Working out what an antibody Fv needs to grip succinate dehydrogenase assembly factor 2

The target is succinate dehydrogenase assembly factor 2 from Alphaproteobacteria, a small helical protein that helps attach FAD to succinate dehydrogenase. The sequence used here may be one domain of it.

Target sequence: MAEDLSRVQRLKYRAWRRGMRECDLVLGAFADVRLVGMSDAELDAFEALMEAPDDQLWTWILGTVEPDPEFAGPMLDQVIAFGREDLS

The site is a helical surface with a loop beside it. Trp16, Leu25, Val26, Ala29, Val33, Trp58, Ile61, Leu62 and Phe82 offer greasy surface, Arg21 and Arg84 are positive, Glu22 is negative, and the loop Glu85-Asp86-Leu87 adds two more acids. No binding was measured for any of this: the structures and the outcomes alike are computational predictions.

The binder is an antibody Fv, numbered sequentially along each chain rather than by an antibody scheme.

Starting VH and VL: VH: EVQLVESGGGLVQPGGSLRLSCAASGFTSHLVKMHWVRQAPGKGLEWVASIRRFPSEISYADSVKGRFTISADTSKNTAYLQMNSLRAEDTAVYYCARGSFELPVLGTMAYWGQGTLVTVSS VL: DIQMTQSPSSLSASVGDRVTITCRASQSNDDYLAWYQQKPGKAPKLLIYSASTLQSGVPSRFSGSRSGTDFTLTISSLQPEDFATYYCQQDDDNLFTFGQGTKVEIK

This is the structural model for those sequences.
């Protein structure tokens, strides 16, 4: 319980501080909204996705380059969908 | 197709207040910014203010800081500019502009409205 | 704050001429620079973003380039519809600055 909340807070912190402004924004905002509801397996997938280089990850989120198979999957799909949401 | 429509411009005396609205239609993302940019008659473009709806982030040009407030209505696709303590130098056409998630820089002003005129005169 | 110095302030050219407009940033190596076209009585239109990338629907005679803090808009063969004022704009950590503008007049 306390360890799970600590992991979520650490992942949020890391997501906001990747170094590329647009990646920080998308991953950070996604983490703030989504991580608290994730299973351990989903948190593992998010942490793995965060290992991708920013410049490549951003091209996958925009859809201009096909994702590296190592990082492709449901977690990346959720990040992409989050970026295209409208809070209206 | 994204469309932006400004409204609320008009004639106001110095020291007065005015509220501008920018209604956006078409697809958008909570992560892109909406901007106000003004152009005094015969002059160039001057950025005024920007807002991201979520997570919220607001920025102002030094020339309007403390007098203007930008906001957005989360239940409508609308941004506002509350202009207080208006001065003659605030006379301009005020444009609304918006970013796009399809561009690699989310703050890029990809879409523009046609503008609304604000005249500050005695 | 980044200061943007745009030059020239105006120019006259003939149809078919190559036109070059320059913006100099006081600092920054970032490619967060855009170019806009504004025709009289109309809203600005995005031409180029990220210093050199052409916006969809913009004719290929427009191009952008960068050398250090100098950014250049080039029109390779000026057309009558290119009569307009051009602005550069930089995004410095979510503070935005426009250049002063360059009015292009066609002889």
């Amino acid at each position: 319980m306390a360890e799970d909340l600590s992991r979520v807070q650490r992942l949020k912190y890391r997501a906001w501080r990747r170094g590329m402004r647009e990646c920080d924004l998308v991953l950070g905002a996604f983490a703030d909204v989504r991580l608290v509801g994730m299973s351990d397996a989903e948190l593992d997938a998010f942490e793995a996705l965060m290992e991708a280089p920013d410049d490549q990850l951003w091209t996958w989120i925009l859809g201009t380059v096909e994702p590296d198979p190592e990082f492709a999957g449901p977690m990346l799909d959720q990040v992409i969908a989050f970026g295209r949401e409208d809070l209206s | 197709e994204v469309q932006l429509v400004e409204s609320g411009g008009g004639l106001v005396q110095p020291g007065g207040s005015l509220r501008l609205s920018c209604a956006a239609s078409g697809f958008t993302s909570h992560l892109v910014k909406m901007h106000w940019v003004r152009q005094a008659p015969g002059k160039g473009l001057e950025w005024v203010a920007s807002i991201r709806r979520f997570p919220s982030e607001i920025s102002y040009a030094d020339s309007v800081k403390g007098r203007f407030t930008i906001s957005a209505d989360t239940s409508k696709n609308t941004a506002y500019l509350q202009m207080n303590s208006l001065r003659a130098e605030d006379t301009a056409v005020y444009y609304c502009a918006r970013g796009s998630f399809e561009l690699p820089v989310l703050g890029t002003m990809a879409y523009w409205g046609q503008g609304t005129l604000v005249t500050v005169s005695s | 704050d980044i200061q943007m110095t745009q030059s020239p302030s105006s120019l006259s050219a003939s149809v078919g001429d190559r036109v070059t407009i320059t913006c100099r940033a006081s600092q920054s190596n970032d490619d967060y620079l855009a170019w806009y076209q504004q025709k009289p009585g109309k809203a600005p239109k995005l031409l180029i973003y990220s210093a050199s990338t052409l916006q969809s629907g913009v004719p290929s005679r427009f191009s952008g380039s960068r050398s250090g803090t100098d950014f250049t808009l080039t029109i390779s063969s000026l057309q009558p519809e290119d009569f307009a004022t051009y602005y550069c704009q930089q995004d410095d950590d979510n503070l935005f600055t426009f250049g002063q503008g360059t009015k292009v007049e066609i002889k």

In the starting model, VH Phe101 sits against target Trp58, Ile61, Gly83 and Arg84, while VH Phe54 reaches Val33 and Leu87. VH His30 lies along Phe82 and the loop. VH Arg53 pairs with Asp86, VL Asp91 with Arg21, and VL Tyr32 covers Arg21 and hydrogen-bonds to Glu22. This design is the first reference, and each mutant is compared with the best design so far.

1. The first mutant combines VH histidine 30 to leucine, VH proline 55 to alanine and VL leucine 95 to valine. Predicted engagement of the target wanes. In the reference, the His30 side chain hydrogen-bonds to the backbone of target Phe82 and packs on Phe82, Glu85 and Leu87; Leu30 only grazes Glu85 and Asp86. Ala55 loses Pro55's contacts with Leu25 and Ala29, and VL residue 95 has no steady contact either way. A likely reason is that leucine cannot replace histidine's polar contact, though the three replacements are not separated. The reference stays.

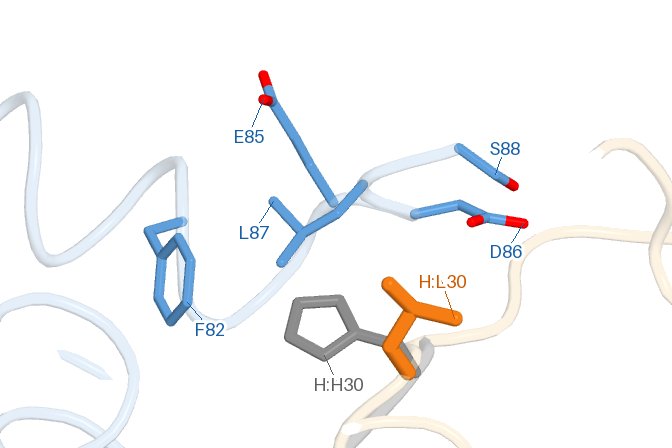
VH histidine 30 to leucine, with the old side chain in gray, the new one in orange and target residues including Phe82, Glu85 and Leu87 in blue. The close-ups each come from a single predicted structure, whose polar contacts are dashed; only those that persist from model to model count as bonds in the text.

2. Next come VH arginine 52 to valine and VH phenylalanine 54 to isoleucine. Taken together, they are expected to bind much less tightly than the reference. Arg52 packs on target Leu25, and Phe54 packs on Val33 and Leu87. The mutant's placement is too uncertain to read new contacts from. Isoleucine is greasy but has no flat ring, which may leave the Val33 area less well covered; how much Arg52 matters can't be told from this pair. The reference stays.

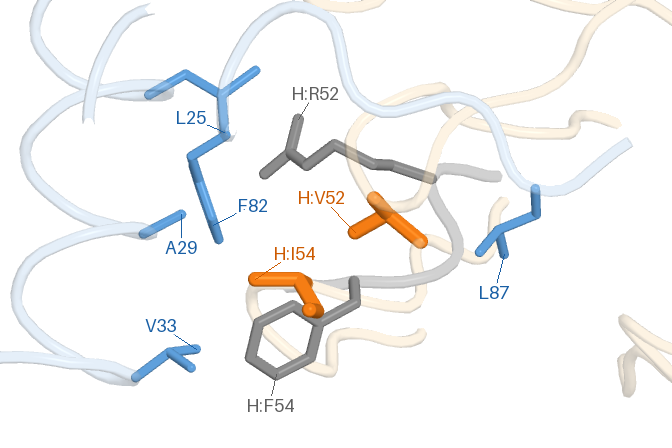
VH phenylalanine 54 to isoleucine and arginine 52 to valine, near target Leu25, Ala29, Val33, Phe82 and Leu87.

3. This mutant carries VH threonine 28 to serine, VH valine 105 to tyrosine and VL tyrosine 32 to valine. Interaction with the target is predicted to be strongly disfavoured. Thr28 and Val105 make only glancing contact in the reference, whereas VL Tyr32 packs on target Arg21 and hydrogen-bonds to Glu22. Valine has neither the ring nor the hydroxyl, so the loss at VL 32 is a plausible cause. The new pose is unreliable, however, and a bulky Tyr105 could also contribute. The reference stays.

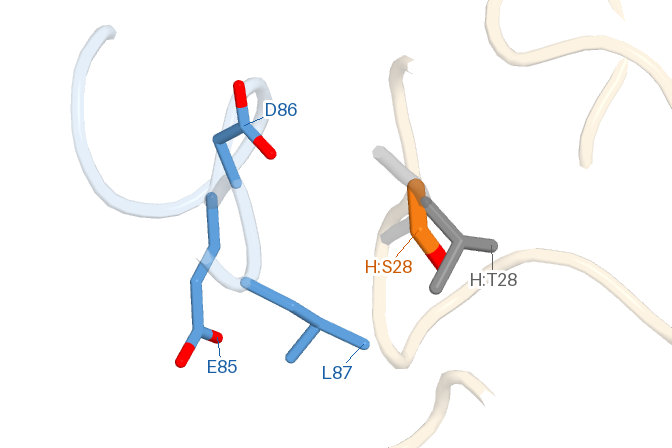
VH threonine 28 to serine, near target Glu85, Asp86 and Leu87.

4. Here VH isoleucine 58 becomes threonine and VL threonine 53 becomes serine. log: mut=VH I58T + VL T53S vs ref=the starting design -> predicted better. Neither position has a steady target contact before or after. The one listed change is elsewhere: VH Phe27 now packs on target Asp86. That is a thin basis for an explanation, so the contacts leave the gain largely unexplained. Both replacements are carried forward, and this mutant becomes the reference.

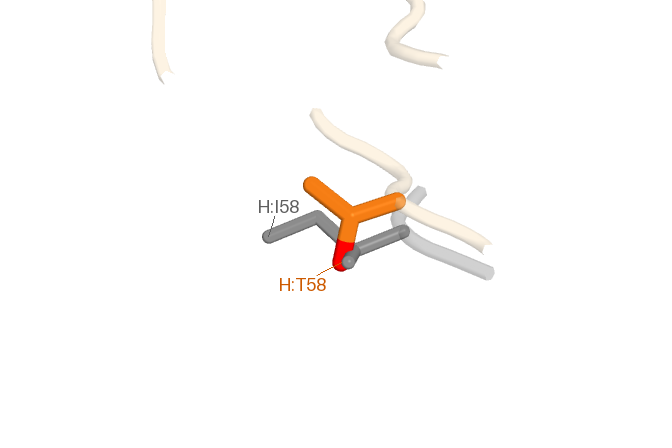
VH isoleucine 58 to threonine, with no target residue close enough to be drawn.

5. The new reference now takes VH arginine 53 to asparagine and VH leucine 106 to valine. Under this pair, predicted binding is far worse. Arg53 forms a salt bridge with target Asp86; asparagine is neutral and cannot. Leu106 packs on Glu22 and Trp58, and its backbone hydrogen-bonds to Glu22; valine is shorter. Losing the charge pair is a reasonable suspect, but both positions change at once and the new pose can't be trusted. The reference stays.

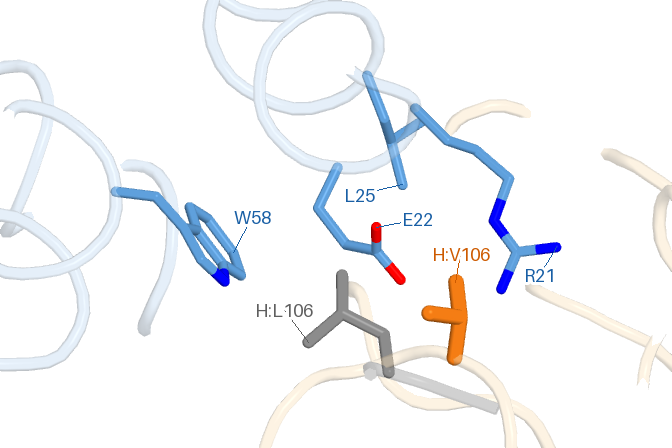
VH leucine 106 to valine, laid onto the earlier design's pose, near target Arg21, Glu22, Leu25 and Trp58.

6. This one pairs VH leucine 31 to proline with VH proline 104 to leucine. The mutant's predicted affinity is greatly decreased relative to the reference. Leu31 packs on target Leu25 and Gly83, while the backbone of Pro104 hydrogen-bonds to Trp58. Proline is rigid and alters what a loop can do, so moving one in and another out may disturb both loops. That is only an inference, as the model gives no dependable pose for the mutant. The reference stays.

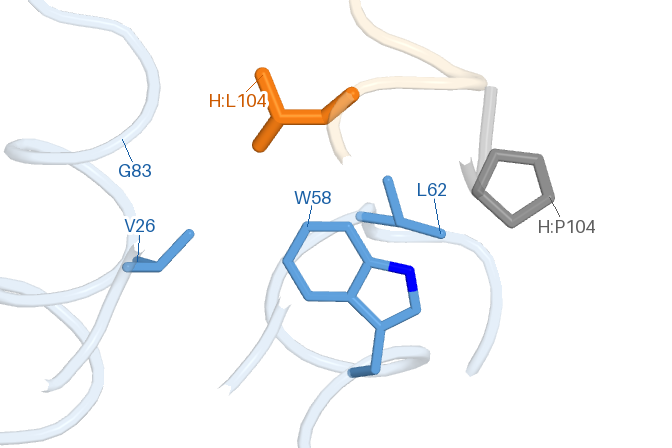
VH proline 104 to leucine, laid onto the earlier design's pose, near target Val26, Trp58, Leu62 and Gly83.

7. Three VH replacements arrive together: serine 29 to aspartate, phenylalanine 101 to isoleucine and leucine 106 to phenylalanine. Predicted engagement of the target drops sharply. Ser29's side chain hydrogen-bonds to the backbone of target Gly83, Phe101 covers Trp58, Ile61, Gly83 and Arg84, and Leu106 packs on Glu22 and Trp58. Isoleucine lacks the aromatic face that Phe101 offers this patch, which may be part of the problem. The mutant's own contacts are too uncertain to apportion blame. The reference stays.

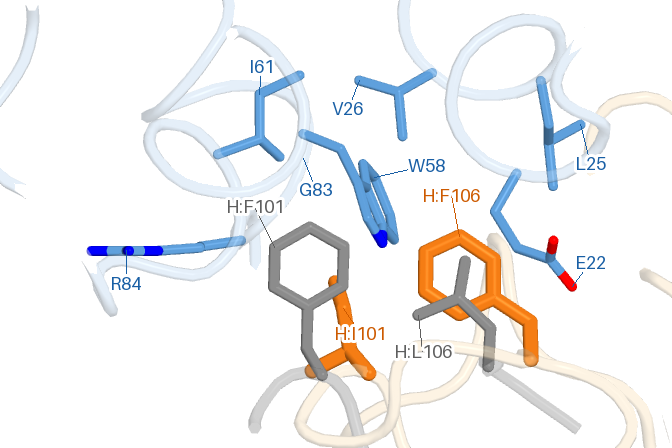
VH leucine 106 to phenylalanine and phenylalanine 101 to isoleucine, near target residues including Glu22, Trp58, Ile61 and Arg84.

8. Now VH glutamate 102 becomes aspartate and VH glycine 107 becomes serine. Taken together, they may well bind the target more tightly than the reference, by prediction. Glu102 has no steady contact, but Asp102 forms a salt bridge with target Arg84. Ser107 just touches Arg21, where glycine made no steady contact. The charge is the same in glutamate and aspartate, so the shorter side chain apparently suits this spot better. Both replacements are carried forward in the new reference.

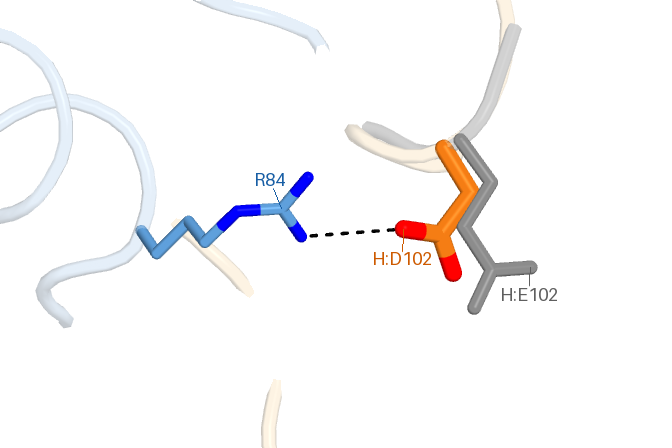
VH glutamate 102 to aspartate, near target Arg84.

9. On that design, VH proline 104 goes to phenylalanine and VH leucine 106 to isoleucine. Interaction with the target is predicted to be heavily disfavoured. Yet Phe104 packs on target Trp58 and Leu62, and Ile106 still packs on Glu22 and Trp58 and adds Leu25. What disappears is the backbone hydrogen bond at each position, to Trp58 and Glu22, along with Ser29's packing on Arg84 and Leu31's on Gly83. Perhaps the added greasy contact doesn't repay those losses. The reference stays.

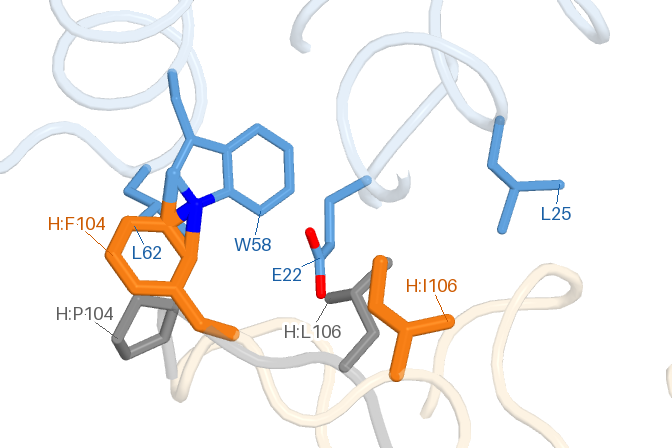
VH leucine 106 to isoleucine and proline 104 to phenylalanine, near target Glu22, Leu25, Trp58 and Leu62.

10. Three neighbouring VH positions turn aromatic: phenylalanine 101 to tryptophan, aspartate 102 to tyrosine and serine 107 to tyrosine. log: mut=VH F101W + D102Y + S107Y vs ref=the trial 8 design -> predicted far worse. Phe101 packs on target Val26, Trp58, Ile61, Gly83 and Arg84, Asp102 pairs with Arg84, and Ser107 grazes Arg21. Tyrosine has no negative charge to offer Arg84, and three larger side chains may simply be too much bulk. No reliable pose is available to test that. The reference stays.

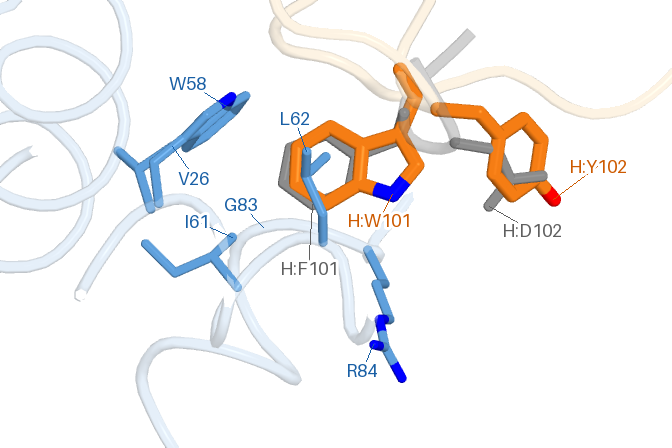
VH phenylalanine 101 to tryptophan and aspartate 102 to tyrosine, near target residues including Val26, Trp58, Ile61 and Arg84.

11. This mutant has VH threonine 28 to tryptophan, VH histidine 30 to tyrosine and VH arginine 53 to glutamate. Predicted binding to the target is worse. Tyr30 still packs on target Glu85 and Leu87 but loses His30's hydrogen bonds, and Trp28 merely brushes Glu85. Glu53 has no steady contact where Arg53 had its salt bridge with Asp86. An acid facing an acidic loop is the likeliest fault, though the Asp102-Arg84 salt bridge also goes and the replacements aren't isolated. The reference stays.

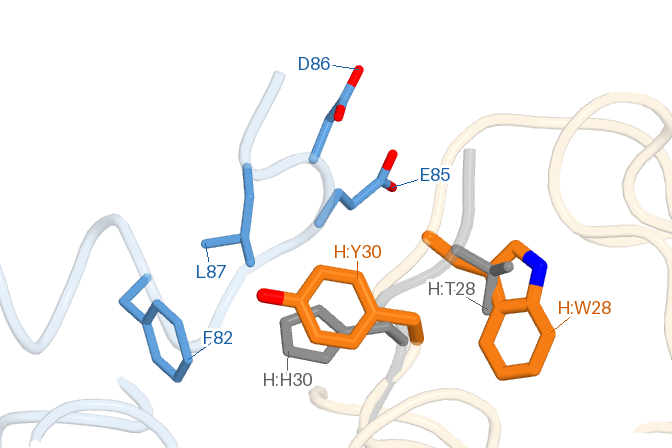
VH histidine 30 to tyrosine and threonine 28 to tryptophan, near target Phe82, Glu85, Asp86 and Leu87.

12. Next, VH aspartate 102 becomes serine and VH leucine 106 becomes valine. The mutant's predicted affinity is far below that of the reference. Ser102 only skims target Leu62, and the salt bridge with Arg84 is gone. Val106 keeps Trp58 but drops both its packing and its backbone hydrogen bond on Glu22. Serine is uncharged, so a lost charge pair plus a smaller greasy contact fits the result, with the two shares unknown. The reference stays.

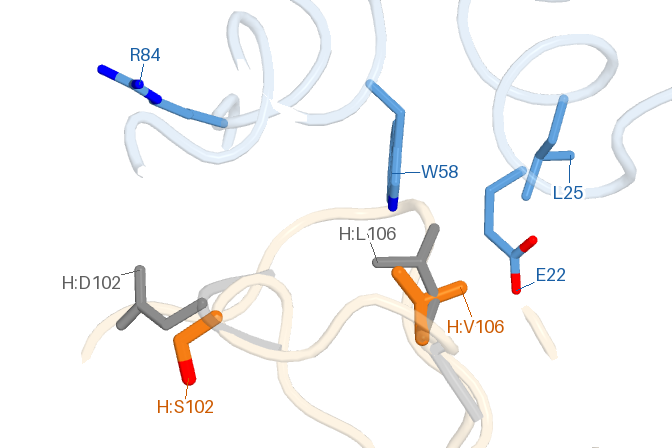
VH leucine 106 to valine and aspartate 102 to serine, near target Glu22, Leu25, Trp58 and Arg84.

13. Three more VH replacements come as a set: lysine 33 to proline, methionine 34 to threonine and serine 56 to leucine. Predicted engagement of the target intensifies. None of the three positions has a steady target contact before or after, and no contact change is listed elsewhere, so the interface doesn't explain the gain. An indirect effect on the loops is possible but not shown. All three are carried forward, and this mutant becomes the reference.

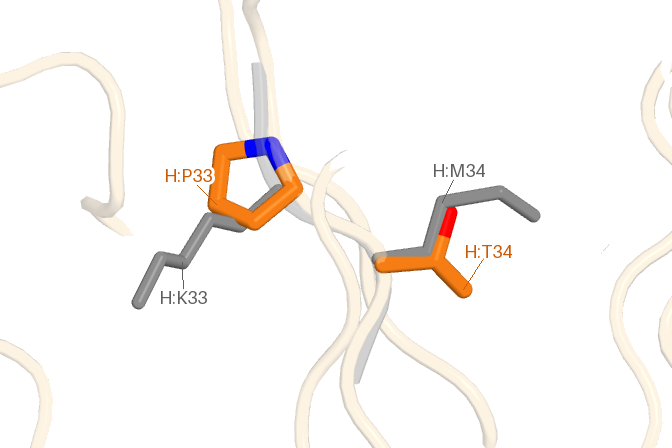
VH lysine 33 to proline and methionine 34 to threonine, with no target residue close enough to be drawn.

14. VH aspartate 102 now becomes glutamate, VH valine 105 becomes phenylalanine and VH serine 107 becomes glycine. Together they may well bind the target less tightly than the reference, by prediction. Glu102 loses the salt bridge with target Arg84, and Gly107 has no side chain to keep Ser107's hydrogen bond to Arg21. Phe105 gains packing on Glu22, an acid that offers a ring little. The lost polar contacts with the two arginines plausibly outweigh that gain. The reference stays.

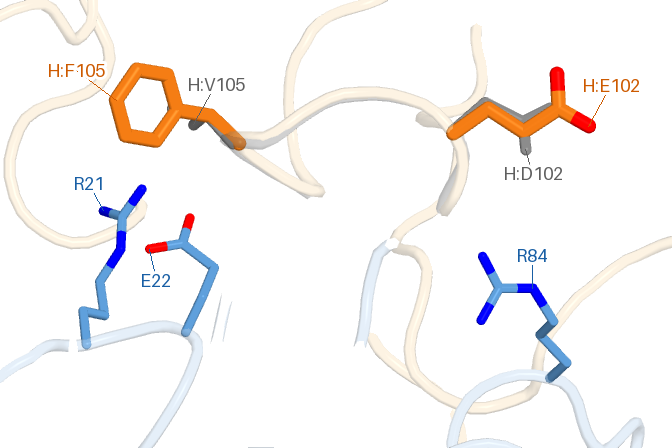
VH valine 105 to phenylalanine and aspartate 102 to glutamate, near target Arg21, Glu22 and Arg84.

15. The last mutant joins VH leucine 103 to isoleucine with VL tyrosine 32 to lysine. Interaction with the target is predicted to be strongly disfavoured. Residue 103 just touches target Leu62 in both versions. VL Lys32 gains a salt bridge with Glu22 but gives up Tyr32's packing on Arg21, and placing a positive charge near that arginine is probably unfavourable. Several VH contacts also slip, including Ser29 on Arg84 and Leu31 on Val26. The reference stays.

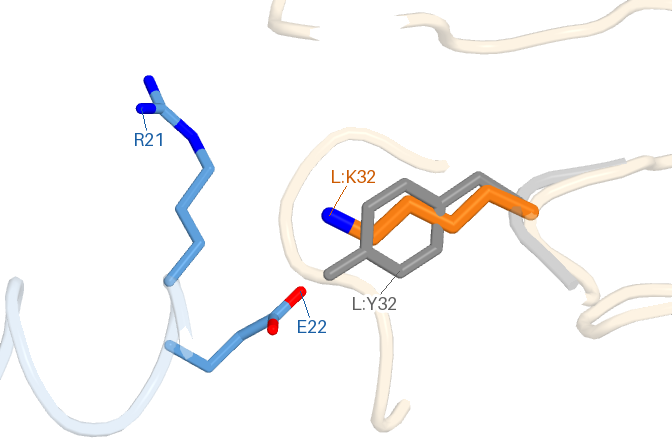
VL tyrosine 32 to lysine, near target Arg21 and Glu22.

The overall best is therefore the trial 13 mutant, predicted to bind far better than the starting design, with moderate confidence in its modelled interface.

Final VH and VL: VH: EVQLVESGGGLVQPGGSLRLSCAASGFTSHLVPTHWVRQAPGKGLEWVASIRRFPLETSYADSVKGRFTISADTSKNTAYLQMNSLRAEDTAVYYCARGSFDLPVLSTMAYWGQGTLVTVSS VL: DIQMTQSPSSLSASVGDRVTITCRASQSNDDYLAWYQQKPGKAPKLLIYSASSLQSGVPSRFSGSRSGTDFTLTISSLQPEDFATYYCQQDDDNLFTFGQGTKVEIK

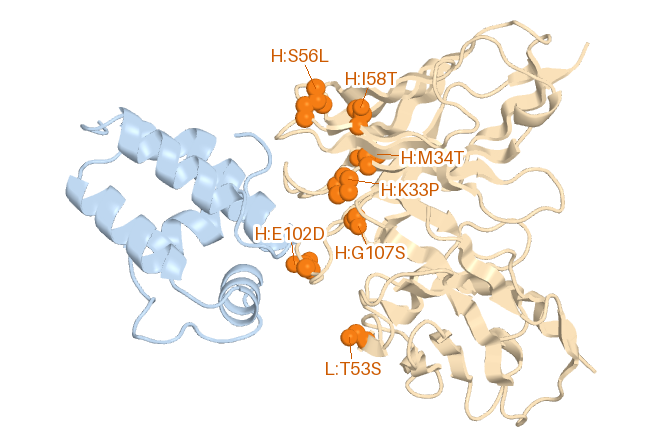
The whole final complex, with the target in pale blue, the binder in pale orange and the side chains that differ from the start as orange spheres.

So what does this target want? The predictions favor an aromatic anchor at VH 101 over Val26, Trp58 and Ile61, with phenylalanine preferred to the isoleucine and tryptophan tried in company. Phenylalanine at VH 54 and leucine at VH 106 also look worth keeping: every mutant that changes either one falls, though never as a lone replacement. Around these, charge should complement the target. That means arginine at VH 53 for Asp86, aspartate at VH 102 for Arg84 and aspartate at VL 91 for Arg21, the last never varied. At VH 102, glutamate, serine and tyrosine all appear in weaker mutants. Histidine at VH 30, serine at VH 107 and tyrosine at VL 32 supply polar or aromatic contacts that their replacements don't fully reproduce. Proline at VH 104 is best left alone, since both mutants that change it are predicted to be far worse. Avoid an acid facing the Glu85-Asp86 loop, extra positive charge beside Arg21, and trading hydrogen bonds for greasy bulk. Finally, both sets of replacements away from the contacts, in trials 4 and 13, are predicted to help, so such positions deserve testing even when the interface can't say why.